The target was an acyl carrier protein from Myxococcus.

Target sequence: MTDEQIRGVVHQSIVRVLPRVRSNEIAGHLNLRELGADSVDRVEILTSILDSLRLQKTPLAKFADIRNIDALVAFLAGEVAGG

Starting nanobody, numbered sequentially along the chain: QVQLQESGGGLVAAGGSLRLSCAASGNISSIRSMGWYRQAPGKERELVASIADEFFIDYADSVKGRFTISRDNAKNTVYLAMASLKPEDTAVYYCAARVATGGGSYVPRGDYLTYWGQGTQVTVSS

Co-folded model of the target and the binder:
Amino acid sequence: MTDEQIRGVVHQSIVRVLPRVRSNEIAGHLNLRELGADSVDRVEILTSILDSLRLQKTPLAKFADIRNIDALVAFLAGEVAGG
Amino acid sequence: QVQLQESGGGLVAAGGSLRLSCAASGNISSIRSMGWYRQAPGKERELVASIADEFFIDYADSVKGRFTISRDNAKNTVYLAMASLKPEDTAVYYCAARVATGGGSYVPRGDYLTYWGQGTQVTVSS
Repeated sequence: MTDEQIRGVVHQSIVRVLPRVRSNEIAGHLNLRELGADSVDRVEILTSILDSLRLQKTPLAKFADIRNIDALVAFLAGEVAGG
Repeated sequence: QVQLQESGGGLVAAGGSLRLSCAASGNISSIRSMGWYRQAPGKERELVASIADEFFIDYADSVKGRFTISRDNAKNTVYLAMASLKPEDTAVYYCAARVATGGGSYVPRGDYLTYWGQGTQVTVSS
């Protein structure tokens, strides 16, 4: 998968959980909390992404230090490549 | 069906501390987050703290640095440690559990049900 395809999955998962957020509002420098995601929303968004990428075994703890959407895409690209 | 039982409320002097507990029972595998809300007379119920995972916690701005939410998964219990209490914290505190209604691997915001405890009174005297 390309980074652009992974970013597409990230955007789709965010919009599904937070339907008032538009895909063009998801700037790479923003984090999920700044997009309006509460604690359960963040877990649901990440779980949706991991399901879509076939990475269901990835512990959610690995996402605790991810600063923004760009870092999230980069992290996921590494996970997809490794496995 | 989820049942929630709060405990730990009471009367405390300003600057004091309390610890609320909420034990969950029933279909606990469907719970996606737990949290605490509060309602003062004449005000709307507001979020105080919620926890979906050890690393996925939210606090209301008014309680940050004073309140700590935690979860004991073995006991299916969440706690709210409240320190530096102010008269403004006086309210009925409700435990809440957000429960998935669908069978999928993720749940959109609109597909939760919220179960509430009966509430516990916290009164902070000046």

All structures and binding effects described here come from computation rather than experiment.

## Step 1: Y112G

The CDR3 mutation Y112G was predicted to be damaging. The tyrosine had rested against target V40 and hydrogen-bonded to target E44, whereas the glycine variant could not be placed reliably. Lost packing or a more flexible loop may have been responsible.

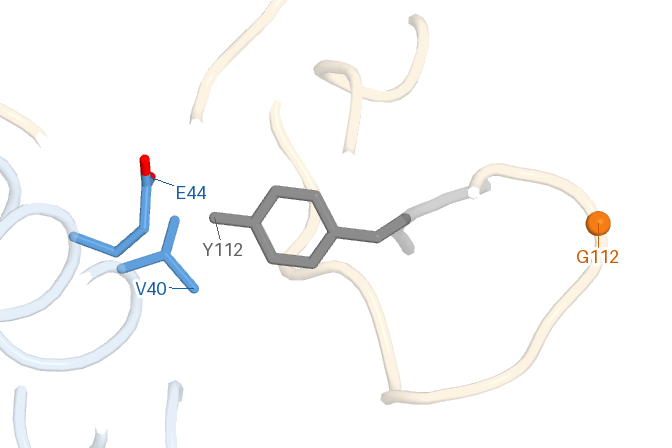
Y112G overlaid on the earlier pose near target V40 and E44, with the old side chain gray, the new residue orange and target residues blue. Here and below, any dashes link polar atoms that lie close in one sampled model; a bond that most other predictions lack is treated as absent in the text.

## Step 2: Y106F

Y106F, also in CDR3, gave a predicted loss against the starting design. Y106 had contacted target R16 and S48, with a hydrogen bond to R16. Phenylalanine lacks only the hydroxyl, but without a dependable model of the variant complex, the cause remained unclear.

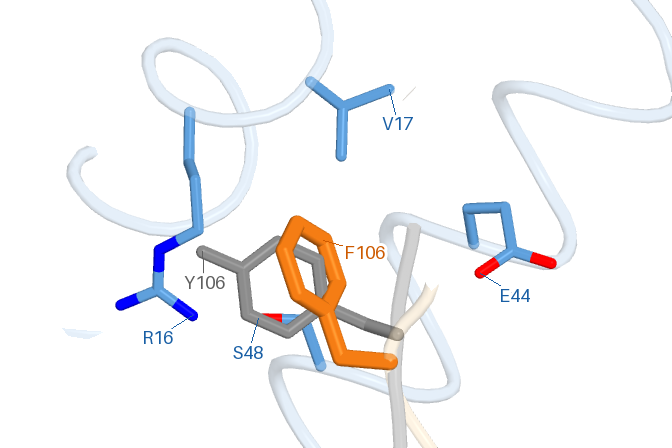
Y106F beside target R16, V17, E44 and S48.

## Step 3: R109G

With R109G in CDR3, the nanobody was predicted to bind more weakly. Arginine had formed a salt bridge with target D41 and a hydrogen bond to the backbone of target G36. The variant's position was uncertain, but this acidic patch probably needed a positive partner.

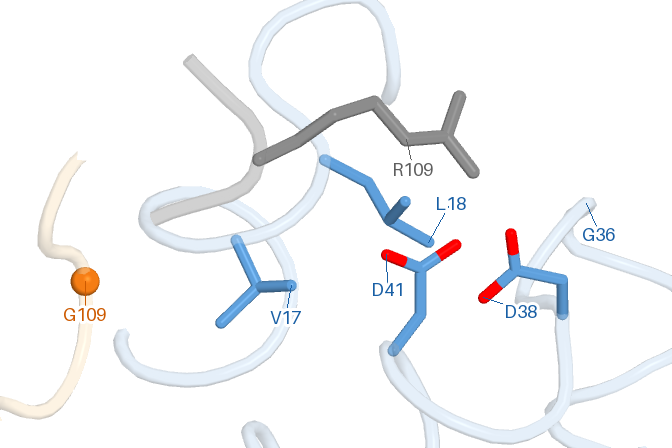
R109G overlaid on the earlier pose near target G36, D38 and D41.

## Step 4: A52R

A52R in CDR2 produced a large predicted loss. Alanine had fitted against target S39 and V40, and no convincing binding arrangement emerged with arginine. The space was probably too small for a long, charged side chain.

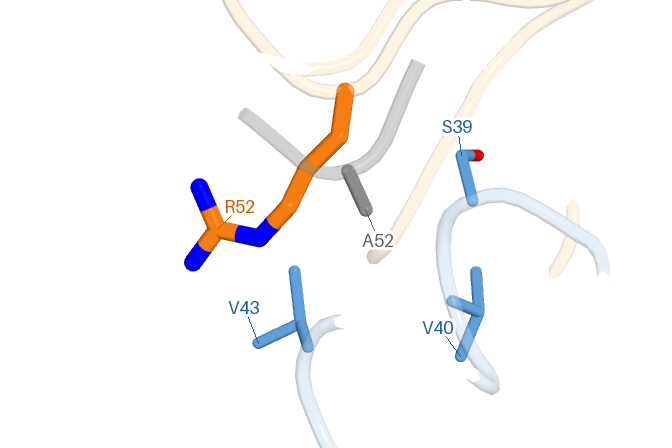
A52R with target S39, V40 and V43.

## Step 5: S33K

Predicted affinity was far lower with S33K in CDR1. The small serine had lain against target V40, and the lysine variant had no well-defined pose. Bulk and charge were plausibly both unwelcome beside a nonpolar valine.

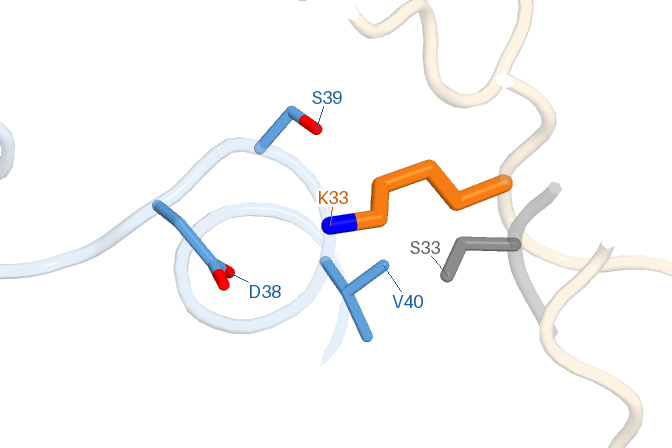
S33K near target D38, S39 and V40.

## Step 6: D58Y

D58Y in CDR2 was predicted to be severely damaging. Aspartate had formed salt bridges with target R33 and R42 and a hydrogen bond to the backbone of target S39. A bulky, neutral tyrosine presumably could not sustain this network, although its complex was too uncertain to inspect. The starting design remained the current lead.

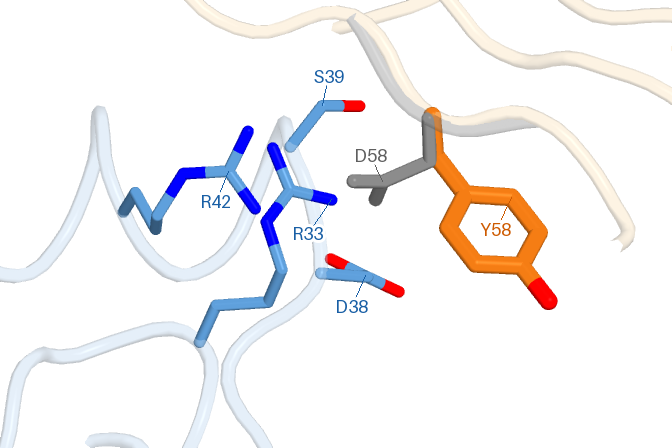
D58Y overlaid on the earlier pose among target R33, D38, S39 and R42.

## Step 7: P108S

The modelled interface improved with P108S in CDR3, and this variant became the current lead. Proline had only grazed target R16 and V17, and serine touched these and P19 just as lightly. Binder Y112 even lost its hydrogen bond to target E44, so the contacts did not explain the gain. Releasing proline's backbone constraint may have let the loop settle better.

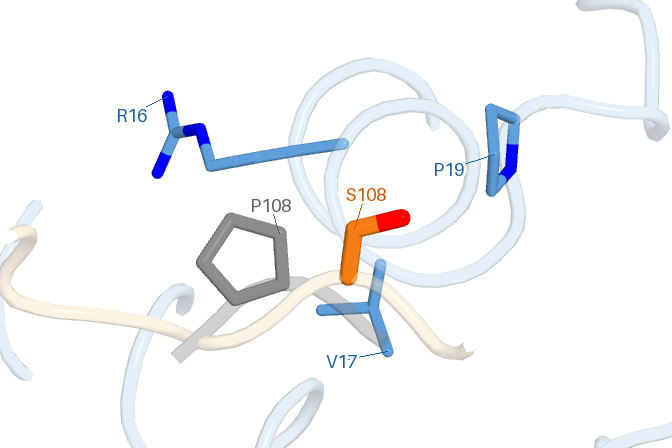
P108S beside target R16, V17 and P19.

## Step 8: R109K

R109K brought a large predicted gain and was carried forward. In the P108S design, arginine had formed salt bridges with target D38 and D41 and a backbone hydrogen bond with target V17. Lysine kept these, gave up the bond to target G36, and packed against target L18 and D41. Binder R98 also regained contact with target V40. Since the charge was unchanged, the slimmer end of lysine probably fitted this site better than arginine's broad guanidinium group.

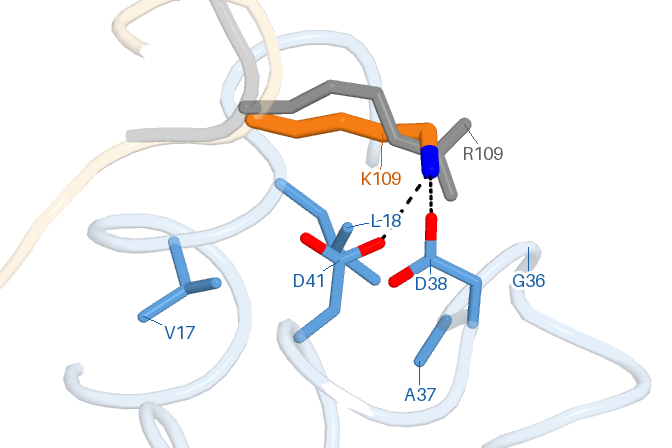
R109K among target V17, L18, G36, D38 and D41.

## Step 9: F55I

With F55I in CDR2, the modelled interface deteriorated sharply, and the variant was set aside. Phenylalanine had covered target A61 and A64, whereas isoleucine met L60 and A61. The neighbouring binder residue F56 exchanged contact with target R42 for S39, and binder S108 lost a hydrogen bond to the backbone of target R16. The penalty may therefore have involved a shift extending beyond position 55.

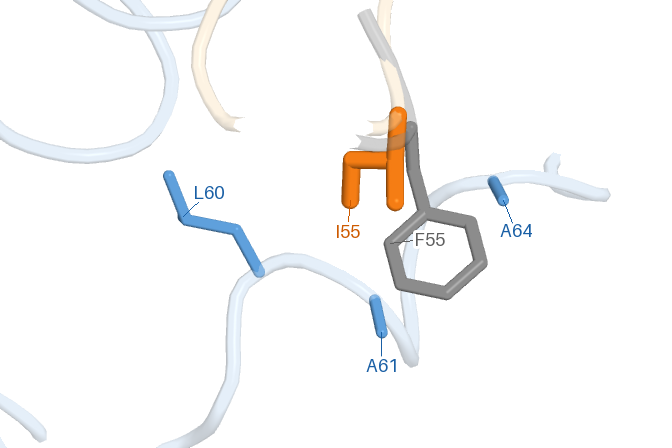
F55I with target L60, A61 and A64.

## Step 10: Y106I

Y106I was predicted to be tolerated, but offered no advantage and was not kept. In the current lead, tyrosine lay against target R16, T47, S48 and D51 and hydrogen-bonded to D51. Isoleucine retained the packing except at D51. Neither the ring nor the hydroxyl appeared essential here, despite the earlier Y106F result.

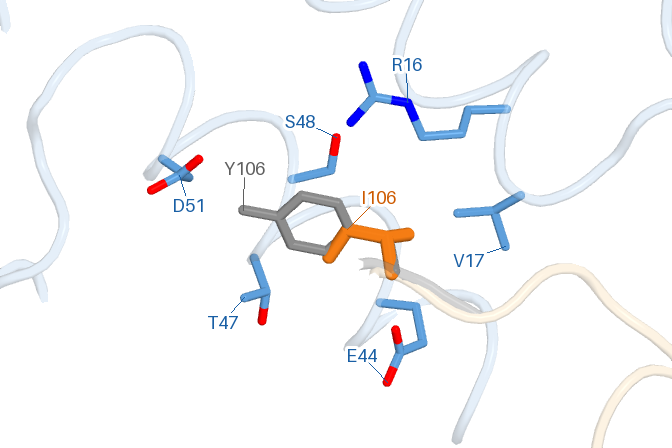
Y106I near target R16, T47, S48 and D51.

## Step 11: F56A

Predicted affinity was essentially unchanged by F56A in CDR2, so the current lead stood. Phenylalanine had reached target R42, V43, L46, L60 and F63, while alanine touched only S39. Binder F55 also lost contact with target A64. However, binder D53 gained contact with target L60, and binder D58 no longer sat close to the like-charged target D38. These adjustments may have offset the missing ring.

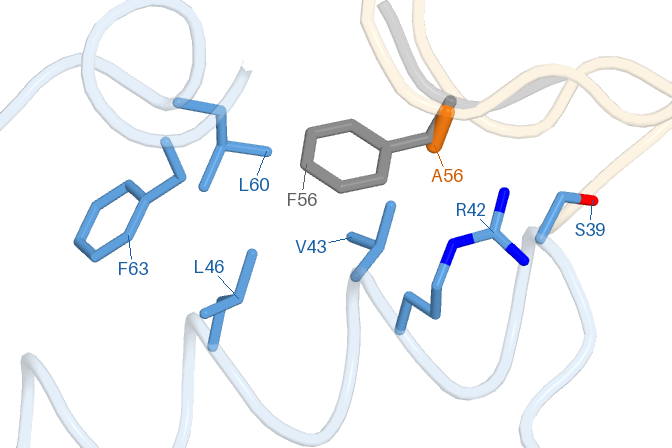
F56A among target S39, R42, V43, L46, L60 and F63.

## Step 12: D53N and K109R

Combining D53N in CDR2 with K109R caused a large predicted loss, and neither was retained. Position 53 had only faint contact with the target before and after. Arginine recovered the bond to target G36 but lacked lysine's packing and its salt bridge with target D38. Step 8 suggested that this reversal was the main cause, although D53N was never tested alone.

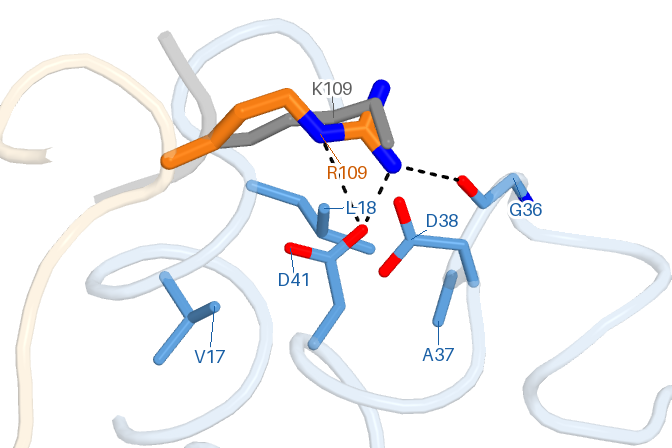
K109R beside target V17, L18, G36, D38 and D41.

## Step 13: F55I and F56A

Together, F55I and F56A were predicted to be advantageous, and the double mutant became the current lead. Alanine again traded the ring's broad contacts for target S39, with binder D53 reaching target L60 and binder D58 clear of target D38. Isoleucine now packed against target L60 and A64, rather than the L60 and A61 it had met beside binder F56.

Separately, one mutation had been strongly damaging in the predictions and the other neutral, so their effects were not additive. Shrinking residue 56 plausibly gave the branched isoleucine room to sit well.

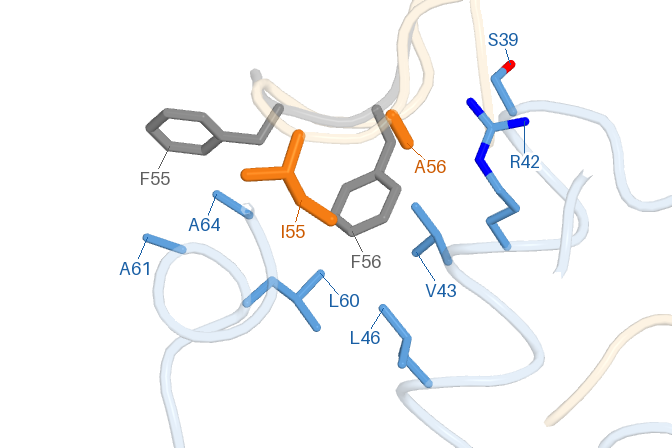
F55I and F56A with target S39, R42, L60, A61 and A64.

## Step 14: D58E

The D58E variant was predicted to bind far more weakly and was dropped. Glutamate still touched target S39, but lost the hydrogen bond to its backbone and the salt bridges with target R33 and R42. Binder A52 and D53 also lost packing. Negative charge alone was apparently insufficient, since one extra methylene seemed to put the carboxylate out of register.

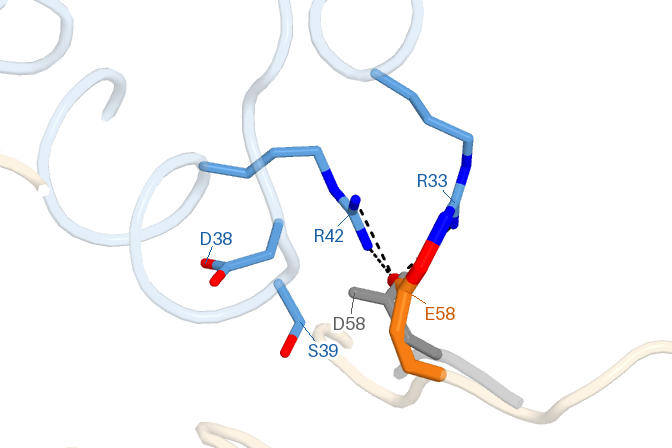
D58E among target R33, D38, S39 and R42.

## Step 15: G104R and Y106W

The CDR3 pair G104R and Y106W gave neither a clear predicted gain nor a loss, and was not adopted. Position 104 made no persistent target contact as either residue. Tryptophan kept only target R16 among tyrosine's partners, while binder S108 gained a hydrogen bond to that arginine's backbone, perhaps in compensation.

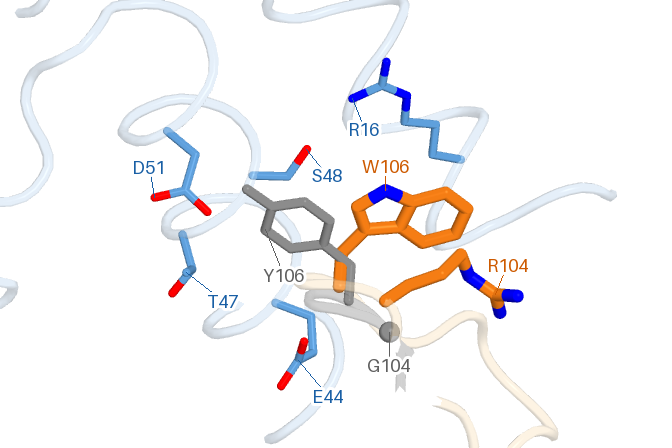
G104R and Y106W with target R16, T47, S48 and D51.

## Step 16: Y106W

On its own, Y106W was predicted to be tolerated, leaving the current lead in place. Tryptophan lay against target R16 and S48 but lost T47 and D51, and binder S108 again bonded to the backbone of target R16. The similar outcome with and without G104R suggested that the added arginine had contributed little.

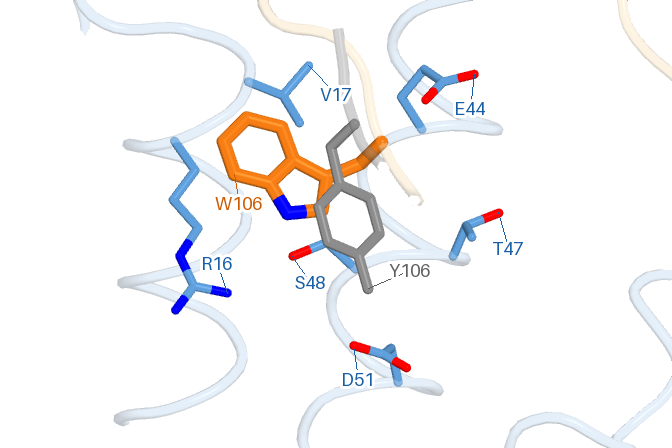
Y106W beside target R16, T47, S48 and D51.

## Step 17: D111E

D111E in CDR3 left predicted affinity about level and was not carried forward. Neither acid engaged the target consistently, although binder S108 gained its bond to target R16. Unlike at position 58, the extra methylene apparently had no interface network to disturb.

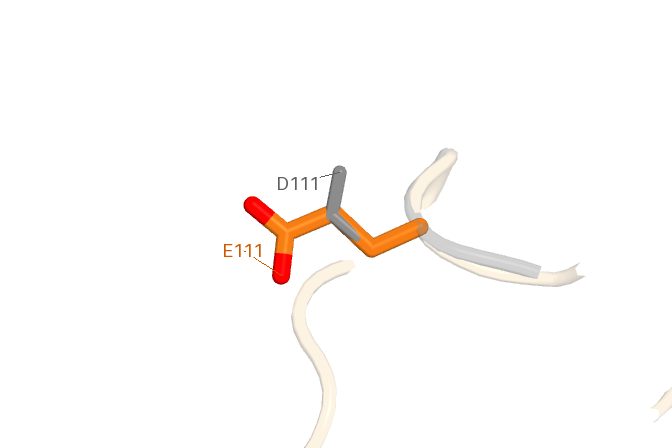
D111E, with no target residue close enough to be drawn.

## Step 18: I55Y and K109R

The modelled interface deteriorated greatly when I55Y and K109R were combined. Tyrosine touched target A61 instead of L60 and A64, and arginine again lacked lysine's packing and its salt bridge with target D38. Earlier results implicated K109R, but the tyrosine's share could not be separated.

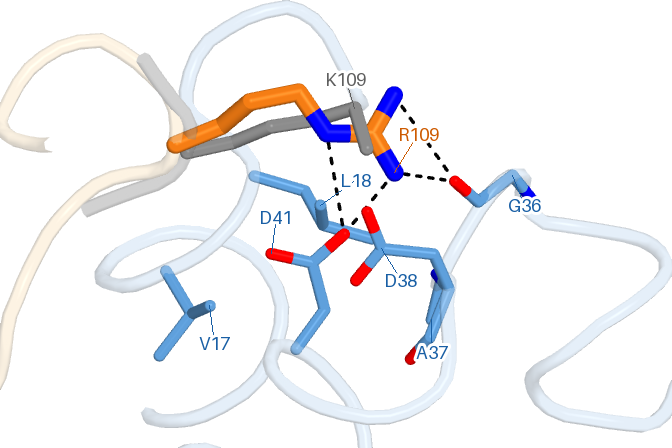
K109R near target V17, L18, G36, D38 and D41.

## What the predictions favored

The best design came from step 13 and carried F55I, F56A, P108S and R109K. It was predicted to bind much more tightly than the starting nanobody, with a confidently modelled interface.

Final sequence: QVQLQESGGGLVAAGGSLRLSCAASGNISSIRSMGWYRQAPGKERELVASIADEIAIDYADSVKGRFTISRDNAKNTVYLAMASLKPEDTAVYYCAARVATGGGSYVSKGDYLTYWGQGTQVTVSS

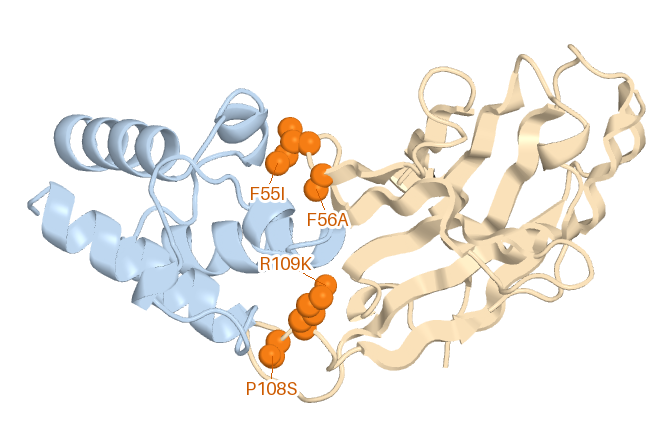
The final complex, with the target pale blue, the binder pale orange and side chains that differ from the start as orange spheres.

The predictions favored two precisely shaped charges on the binder: aspartate at 58, facing target R33 and R42, and lysine at 109, facing target D38 and D41. They also favored small residues at binder positions 33 and 52 and tyrosine over glycine at 112, all against target V40. Isoleucine at 55 suited target L60 and A64 when paired with alanine at 56, and serine was preferred to proline at 108. Binder positions 104, 106 and 111 accepted the substitutions tried in later designs.

The changes to avoid, according to the models, were long, charged side chains at 33 or 52, isoleucine at 55 beside phenylalanine at 56, and removal of either key charge. Even the conservative alternatives, glutamate at 58 and arginine at 109, carried large predicted losses.